A glutamate projects from a helix of the target, the DUF4242 domain-containing protein from Mycobacteriaceae, and the CDR-H2 loop of an antibody Fv gathers around it. Other glutamates and arginines share this helix, while a neighboring helix, a loop and a strand make up most of the remaining site.

Target sequence: MLTADAPSSCCLAEWYLPDLTDELIDIYVARLVTASAAMRAEGADVHLMLTVAVPGDEVLYGVFDGCDPETVERTCERAGLTPERLSGKVGTRILHASESP

Starting Fv: VH: EVQLLESGGGLVQPGGSLRLSCAASGFTFSNYSMSWVRQAPGKGLEWVSSIIKLTGSTYYADSVKGRFTISRDNSKNTLYLQMNSLRAEDTAVYYCARGQGGGLSSGDSDPVWGQGTTVTVSS VL: QAVLTQPASLSASPGASASLTCTLRSGLNVGDYIIYWYQQKPGSPPQYLLRYDFLGYKQQGSGVPSRFSGSKDASANAGILLISGLQSEDEADYYCMIDYKSNWVFGGGTKLTVL

Modelled complex:
């Protein structure tokens, strides 16, 4: 039986990043993770939940918990990665096929 | 070629107002967050204000909050700074700055600064 | 306490190296911030040099010579701008900057003299 985490309201950021390689994806994700942690240490409510890279389209997507688009965009600016598009109130469903012990 | 050309500086009395403009060219203006940074004579750089590209959120240094207003007009490729209730300590060269873009090695991603416009506040 | 501290001045000979420090105050960790470096020559606006993240990736500004490099010194809680093979045109003011609490925070700047 598949179970899903509860639906959540998130922000979806989209970056167009030419010549996107696995190495660059790791760099950009690390920047976003570090910027999010620094923002939280300063009192913000922002968490990077997942990223999706589509190298063939030269696009990176990031899903952030915390549906305040201003805080998310500020986090991206902190990371030196200004998004091309930012959508608020994005619903997510994460499905798990495995069973807990 | 990326260019930022500030204008609107001048001599003004304390308590007066000025509006600075920054005309942008050579890049897609709406794709970048923009900032104002100032430098008092013989002093270092001081960030003044930023406007963020997608949400349009504005941020201000404590020293100018409530007196200065940053805005932009994407149809005119122009950034503005409305400065009210000016004080002697606002005397500085005011620089327009484009924020960095994405990517690691693109010249189009580098921060860019204008030449500055001088504001002098004295009686 | 200032968020970023830079020495006011530094002198070095042509052909030598200069190491410019940008120290974060107690309570901040240099590993958590991208460090931006700018050069300003007299009568001119600042120019972007490079930035350096916690993974050691440097993003060099367009046209900035490779003799400019960056690093972080975790034990000193500092960003470092290294200028090797100093030339007379490297004489300038150098500023570091971080993004902290929704502000751009600049260091006070270091005046580099090439003698």
């Amino acid at each position: 039986m598949l179970t899903a985490d509860a639906p959540s309201s998130c922000c979806l950021a989209e970056w167009y990043l030419p010549d996107l390689t696995d190495e660059l994806i790791d760099i950009y994700v690390a920047r976003l993770v570090t910027a999010s942690a620094a923002m939280r240490a300063e009192g913000a409510d922002v968490h990077l939940m997942l990223t999706v890279a589509v190298p063939g389209d030269e696009v990176l997507y990031g899903v952030f918990d915390g549906c305040d688009p201003e805080t998310v965009e500020r986090t991206c600016e902190r990371a030196g990665l200004t998004p091309e598009r930012l959508s608020g109130k994005v619903g997510t469903r994460i499905l798990h096929a495995s069973e807990s012990p | 070629e990326v260019q930022l050309l500030e204008s609107g500086g001048g001599l003004v009395q304390p308590g007066g107002s000025l509006r600075l403009s920054c005309a942008a060219s050579g890049f897609t203006f709406s794709n970048y967050s923009m900032s104002w940074v100032r430098q008092a004579p013989g002093k270092g750089l001081e960030w003044v204000s930023s406007i963020i590209k997608l949400t349009g959120s504005t941020y201000y240094a404590d020293s100018v909050k409530g007196r200065f207003t940053i805005s932009r007009d994407n149809s005119k490729n122009t950034l503005y700074l409305q400065m009210n209730s000016l004080r002697a300590e606002d005397t500085a060269v005011y620089y327009c700055a484009r924020g960095q873009g994405g990517g690691l090695s693109s010249g189009d991603s580098d921060p860019v600064w204008g030449q500055g416009t001088t504001v002098t506040v004295s009686s | 306490q200032a968020v970023l501290t830079q020495p006011a001045s530094l002198s070095a000979s042509p052909g030598a190296s200069a190491s410019l420090t940008c120290t974060l105050r107690s309570g901040l960790n240099v590993g958590d911030y991208i460090i931006y470096w700018y050069q300003q020559k007299p009568g001119s606006p600042p120019q972007y040099l490079l930035r350096y993240d916690f993974l050691g990736y440097k993003q060099q500004g367009s046209g900035v010579p490779s003799r400019f490099s960056g690093s972080k010194d975790a034990s000193a809680n500092a960003g470092i701008l290294l200028i090797s093979g100093l030339q007379s045109e490297d004489e300038a003011d150098y500023y570091c900057m971080i993004d902290y609490k929704s502000n751009w925070v600049f260091g006070g700047g270091t005046k580099l003299t090439v003698l």

Every structure and binding effect described here is predicted by computation rather than measured. Residues are numbered sequentially along each chain, not by an antibody scheme. Binder residues are marked heavy or light, and unmarked residues, such as that glutamate, E73, belong to the target. Each step makes one change to the baseline, the best design so far.

## Step 1: Heavy Q100G

Heavy Q100G, in CDR-H3, is predicted to be neutral. The glutamine rests against G80 in the target's loop, whereas glycine only grazes T82. The contact with G80 therefore seems to contribute little, and the baseline stays as it is.

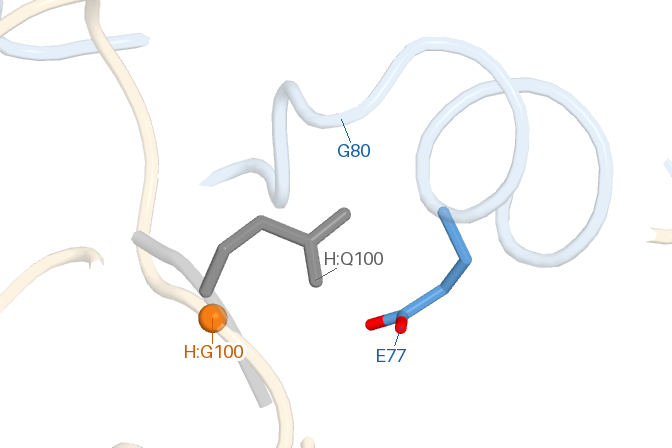
Heavy Q100G near target E77 and G80, with the old side chain in gray, the new one in orange and target residues in blue. In every panel, a dashed line is a polar contact in that particular model; the text counts only contacts that most of the models share.

## Step 2: Heavy S33K

With heavy S33K in CDR-H1, predicted affinity falls. Serine forms a hydrogen bond to E77. Lysine could in principle pair with that carboxylate, but it cannot be placed with confidence, perhaps because it is too long for the space. Serine stays.

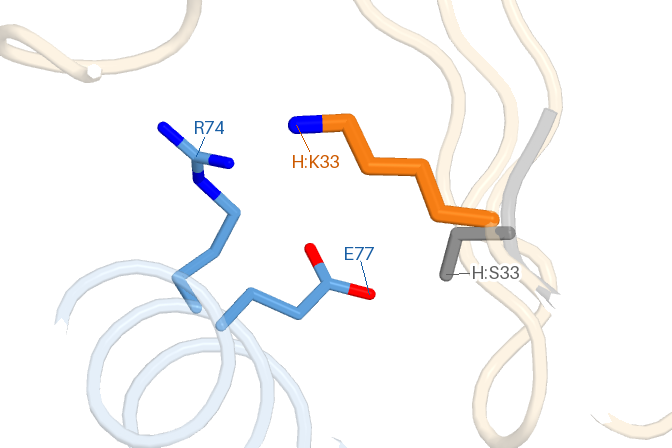
Heavy S33K beside target R74 and E77.

## Step 3: Heavy S57N

The CDR-H2 change heavy S57N is predicted to be strongly deleterious. Serine lies against E70 and hydrogen-bonds to it, while the asparagine variant has no reliable modelled arrangement. Both side chains are polar, so the amide's greater size or different geometry may be responsible. The change is discarded.

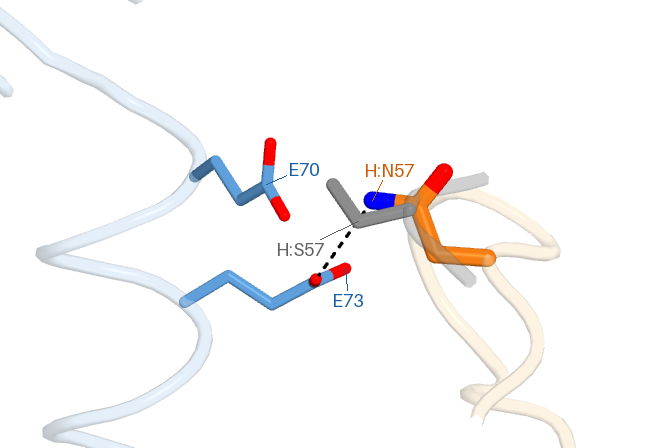
Heavy S57N with target E70 and E73.

## Step 4: Light S102D

Light S102D, in CDR-L3, outperforms the baseline in silico. Serine sits against R74. Aspartate makes only marginal contact with it, but the backbone of neighboring light K101 gains a hydrogen bond to that arginine. The new bond may explain the benefit, together with attraction between opposite charges, which does not require close packing. Light D102 enters the baseline.

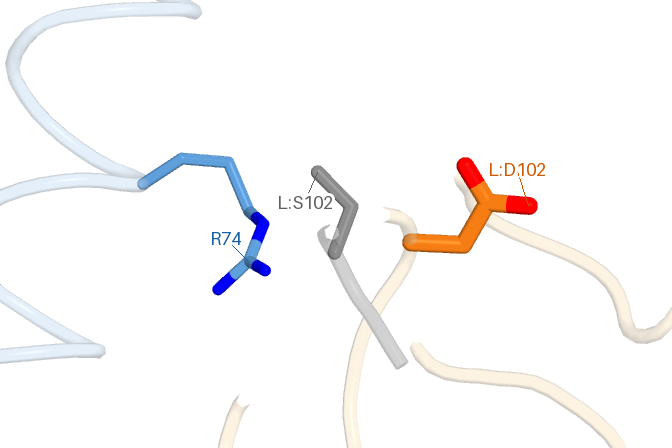
Light S102D next to target R74.

## Step 5: Light R51N

The framework change light R51N leaves predicted affinity about the same. It replaces a positive charge close to R31 with an amide that hydrogen-bonds to it. However, light Q59 loses its own hydrogen bond to R31, and light L55 loses contact with I27. The gains and losses plausibly cancel, and the baseline keeps arginine.

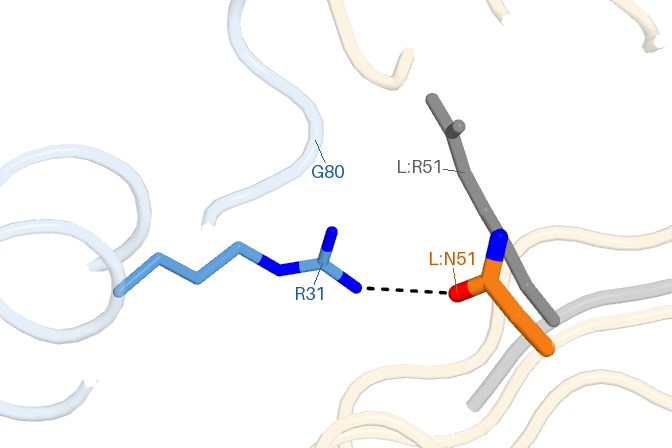
Light R51N with target R31 and G80.

## Step 6: Light N103R

For light N103R, in CDR-L3, the predicted effect is negative. Both side chains merely brush R74, and light K101 gains a backbone hydrogen bond to R78, so the contacts do not explain the decline. Added positive charge near the target's arginines is one possible cause. Asparagine is retained.

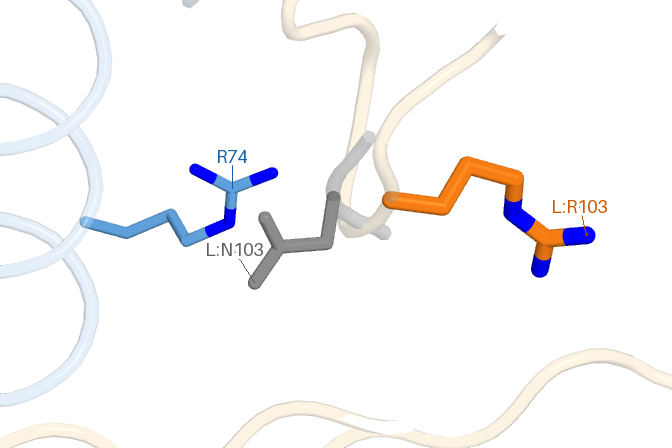
Light N103R near target R74.

## Step 7: Heavy L54Y

Heavy L54Y, in CDR-H2, underperforms in silico. Leucine nestles against E73 and the stretch from P83 to L86, with its backbone hydrogen-bonded to E73. Tyrosine preserves most of this and adds hydrogen bonds to the backbone of E84 and R85, while heavy Y59 gains one to E70. Yet the packing against P83 disappears, as does a backbone hydrogen bond from heavy G102 to T82. The new polar contacts apparently do not make up for leucine's fit, and leucine remains.

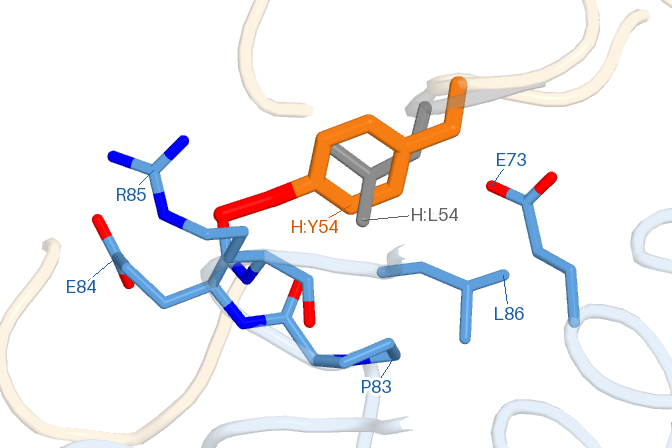
Heavy L54Y among target E73, P83, E84, R85 and L86.

## Step 8: Light D99G

Predicted affinity falls sharply with light D99G in CDR-L3. In the baseline, the aspartate forms salt bridges with R74 and R78, and it also meets R78 through packing and a backbone hydrogen bond. Glycine yields no dependable structure. Loss of the carboxylate is a likely cause, although extra loop flexibility could contribute. The change is dropped.

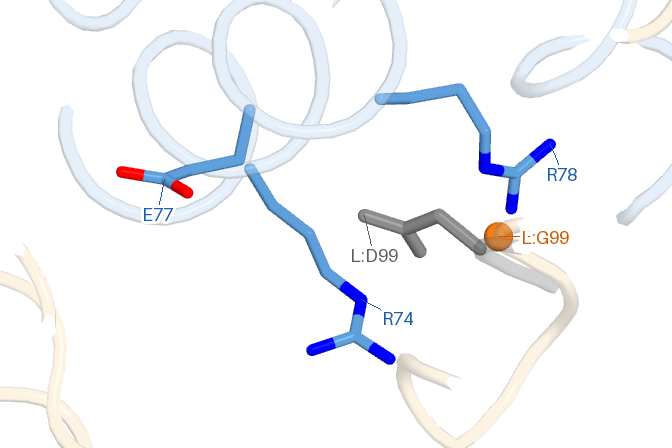
Light D99G facing target R74, E77 and R78.

## Step 9: Heavy S33H

Heavy S33H, in CDR-H1, is predicted to be deleterious. Histidine leans on E77 without reproducing serine's hydrogen bond, and heavy G102 loses its backbone bond to T82. Taken with the lysine result, this suggests that a small hydrogen-bonding side chain suits the position better than a bulky one. The baseline is unchanged.

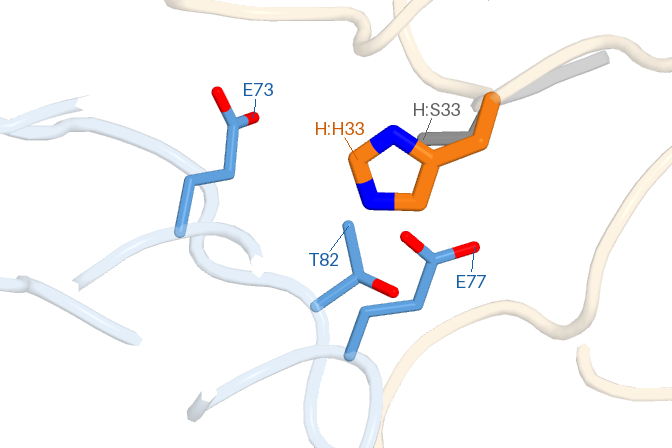
Heavy S33H with target E73, E77 and T82.

## Step 10: Light D99K

The predicted effect of light D99K is strongly negative. This CDR-L3 change removes the acidic partner of R74 and R78 and substitutes a charge that would be expected to repel them. The explanation is an inference, since the lysine's placement is uncertain. Aspartate is kept.

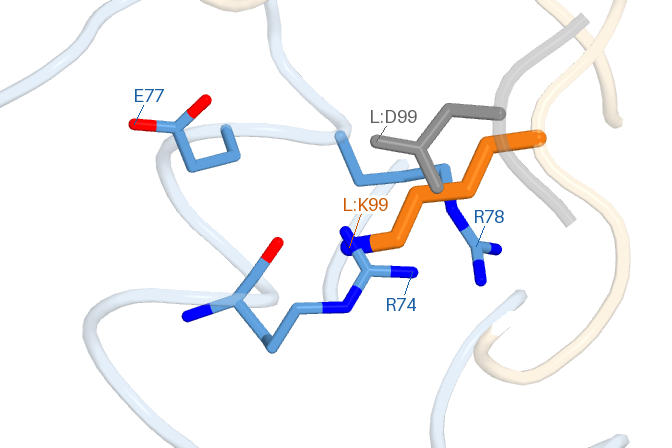
Light D99K, laid onto the earlier design's pose, with target R74, E77 and R78.

## Step 11: Light D99N

Light D99N underperforms the baseline by a wide margin in silico. Asparagine has nearly the size and shape of aspartate but cannot form its salt bridges to R74 and R78, and again no trustworthy arrangement emerges. With glycine, lysine and asparagine all faring poorly, negative charge is probably what this position needs. Light D99 stays.

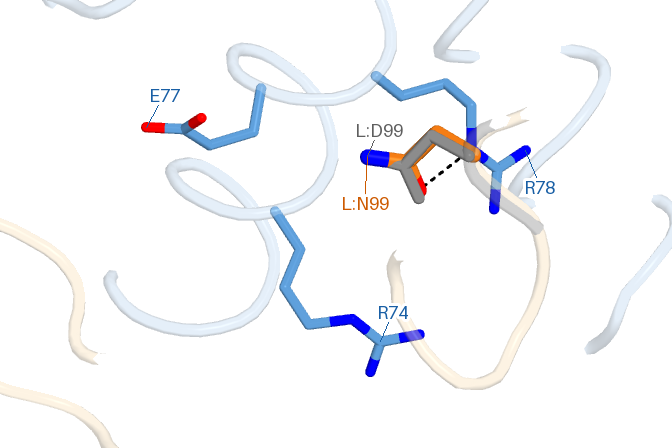
Light D99N opposite target R74, E77 and R78.

## Step 12: Heavy I52L

With heavy I52L in CDR-H2, predicted affinity rises. Isoleucine lies against E73 and E77. Leucine keeps those contacts and also reaches R74, while heavy K53 gains a backbone hydrogen bond to E73. Glutamate and arginine have nonpolar stems beneath their charged tips, and moving the side chain's branch one carbon outward may improve the fit against them. Heavy L52 joins light D102 in the baseline.

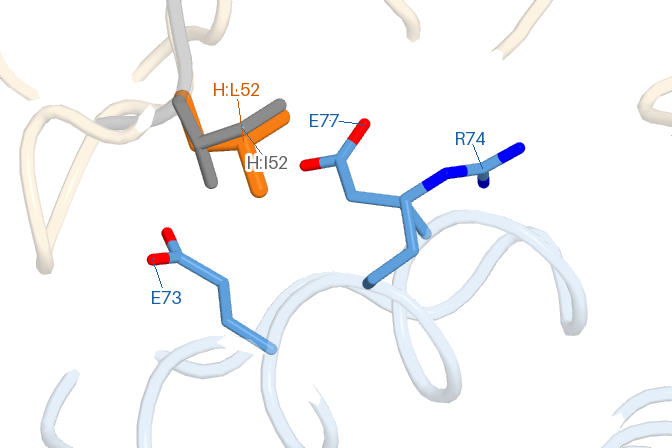
Heavy I52L against target E73, R74 and E77.

## Step 13: Heavy L52R

At the same position, heavy L52R is predicted to be highly deleterious. Arginine still touches E73 and E77 and forms a salt bridge with the latter, and heavy S57 gains a hydrogen bond to E70. However, leucine's packing against R74 gives way to a close approach of like charges. On a surface of mixed charge, that penalty appears to outweigh the salt bridge. Leucine is retained.

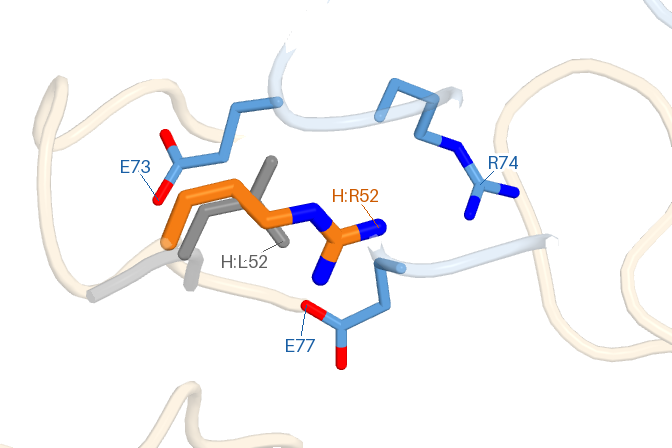
Heavy L52R alongside target E73, R74 and E77.

## Step 14: Light D102S

Light D102S restores the original CDR-L3 serine, and the predicted effect is negative. In the current baseline, the aspartate's backbone hydrogen-bonds to R74. Serine scarcely reaches that residue, although light K101 gains packing against E42. The result agrees with step 4 and supports a preference for negative charge near R74, so aspartate remains.

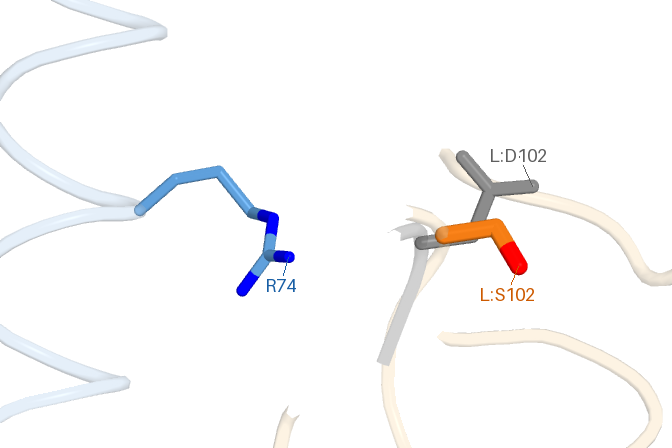
Light D102S beside target R74.

## Step 15: Heavy S105D

Heavy S105D, in CDR-H3, performs about as well as the baseline in silico. Serine has no lasting contact with the target. Aspartate comes near the similarly charged D19, and light Y57 loses contact with I27. Both look unfavorable, so the contacts do not account for the neutral result. The change is not carried forward.

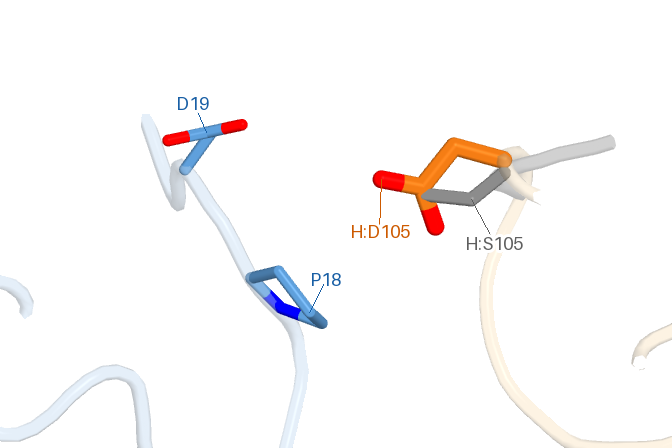
Heavy S105D near target P18 and D19.

## The design and its target

The best design carries heavy I52L and light S102D. It far outperforms the starting Fv in silico, and its interface is modelled with moderate confidence.

Final Fv: VH: EVQLLESGGGLVQPGGSLRLSCAASGFTFSNYSMSWVRQAPGKGLEWVSSILKLTGSTYYADSVKGRFTISRDNSKNTLYLQMNSLRAEDTAVYYCARGQGGGLSSGDSDPVWGQGTTVTVSS VL: QAVLTQPASLSASPGASASLTCTLRSGLNVGDYIIYWYQQKPGSPPQYLLRYDFLGYKQQGSGVPSRFSGSKDASANAGILLISGLQSEDEADYYCMIDYKDNWVFGGGTKLTVL

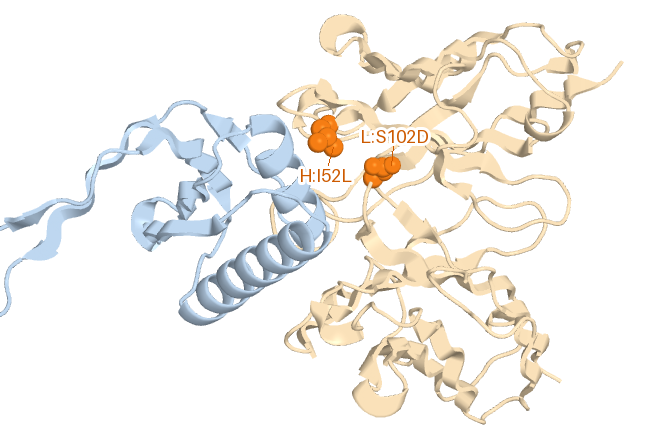
The whole final complex, with the target in pale blue, the binder in pale orange and the side chains that differ from the start as orange spheres.

The predictions favor acidic side chains in CDR-L3 facing R74 and R78, above all aspartate at light 99, supported by another at light 102. In CDR-H2 they favor leucine at heavy 52, across E73, R74 and E77, and at heavy 54, between E73 and the stretch from P83 to L86. Small serines are preferred at heavy 33 and heavy 57, beside E77 and E70 respectively. Heavy 100, heavy 105 and light 51 tolerate the changes tried without benefiting from them.

The predictions disfavor larger residues in place of those serines, tyrosine at heavy 54, and positive charge near R74 at heavy 52, light 99 or light 103. In these models, the target is best met by carboxylates near R74 and R78, compact hydroxyl groups beside E70 and E77, and close aliphatic packing around E73.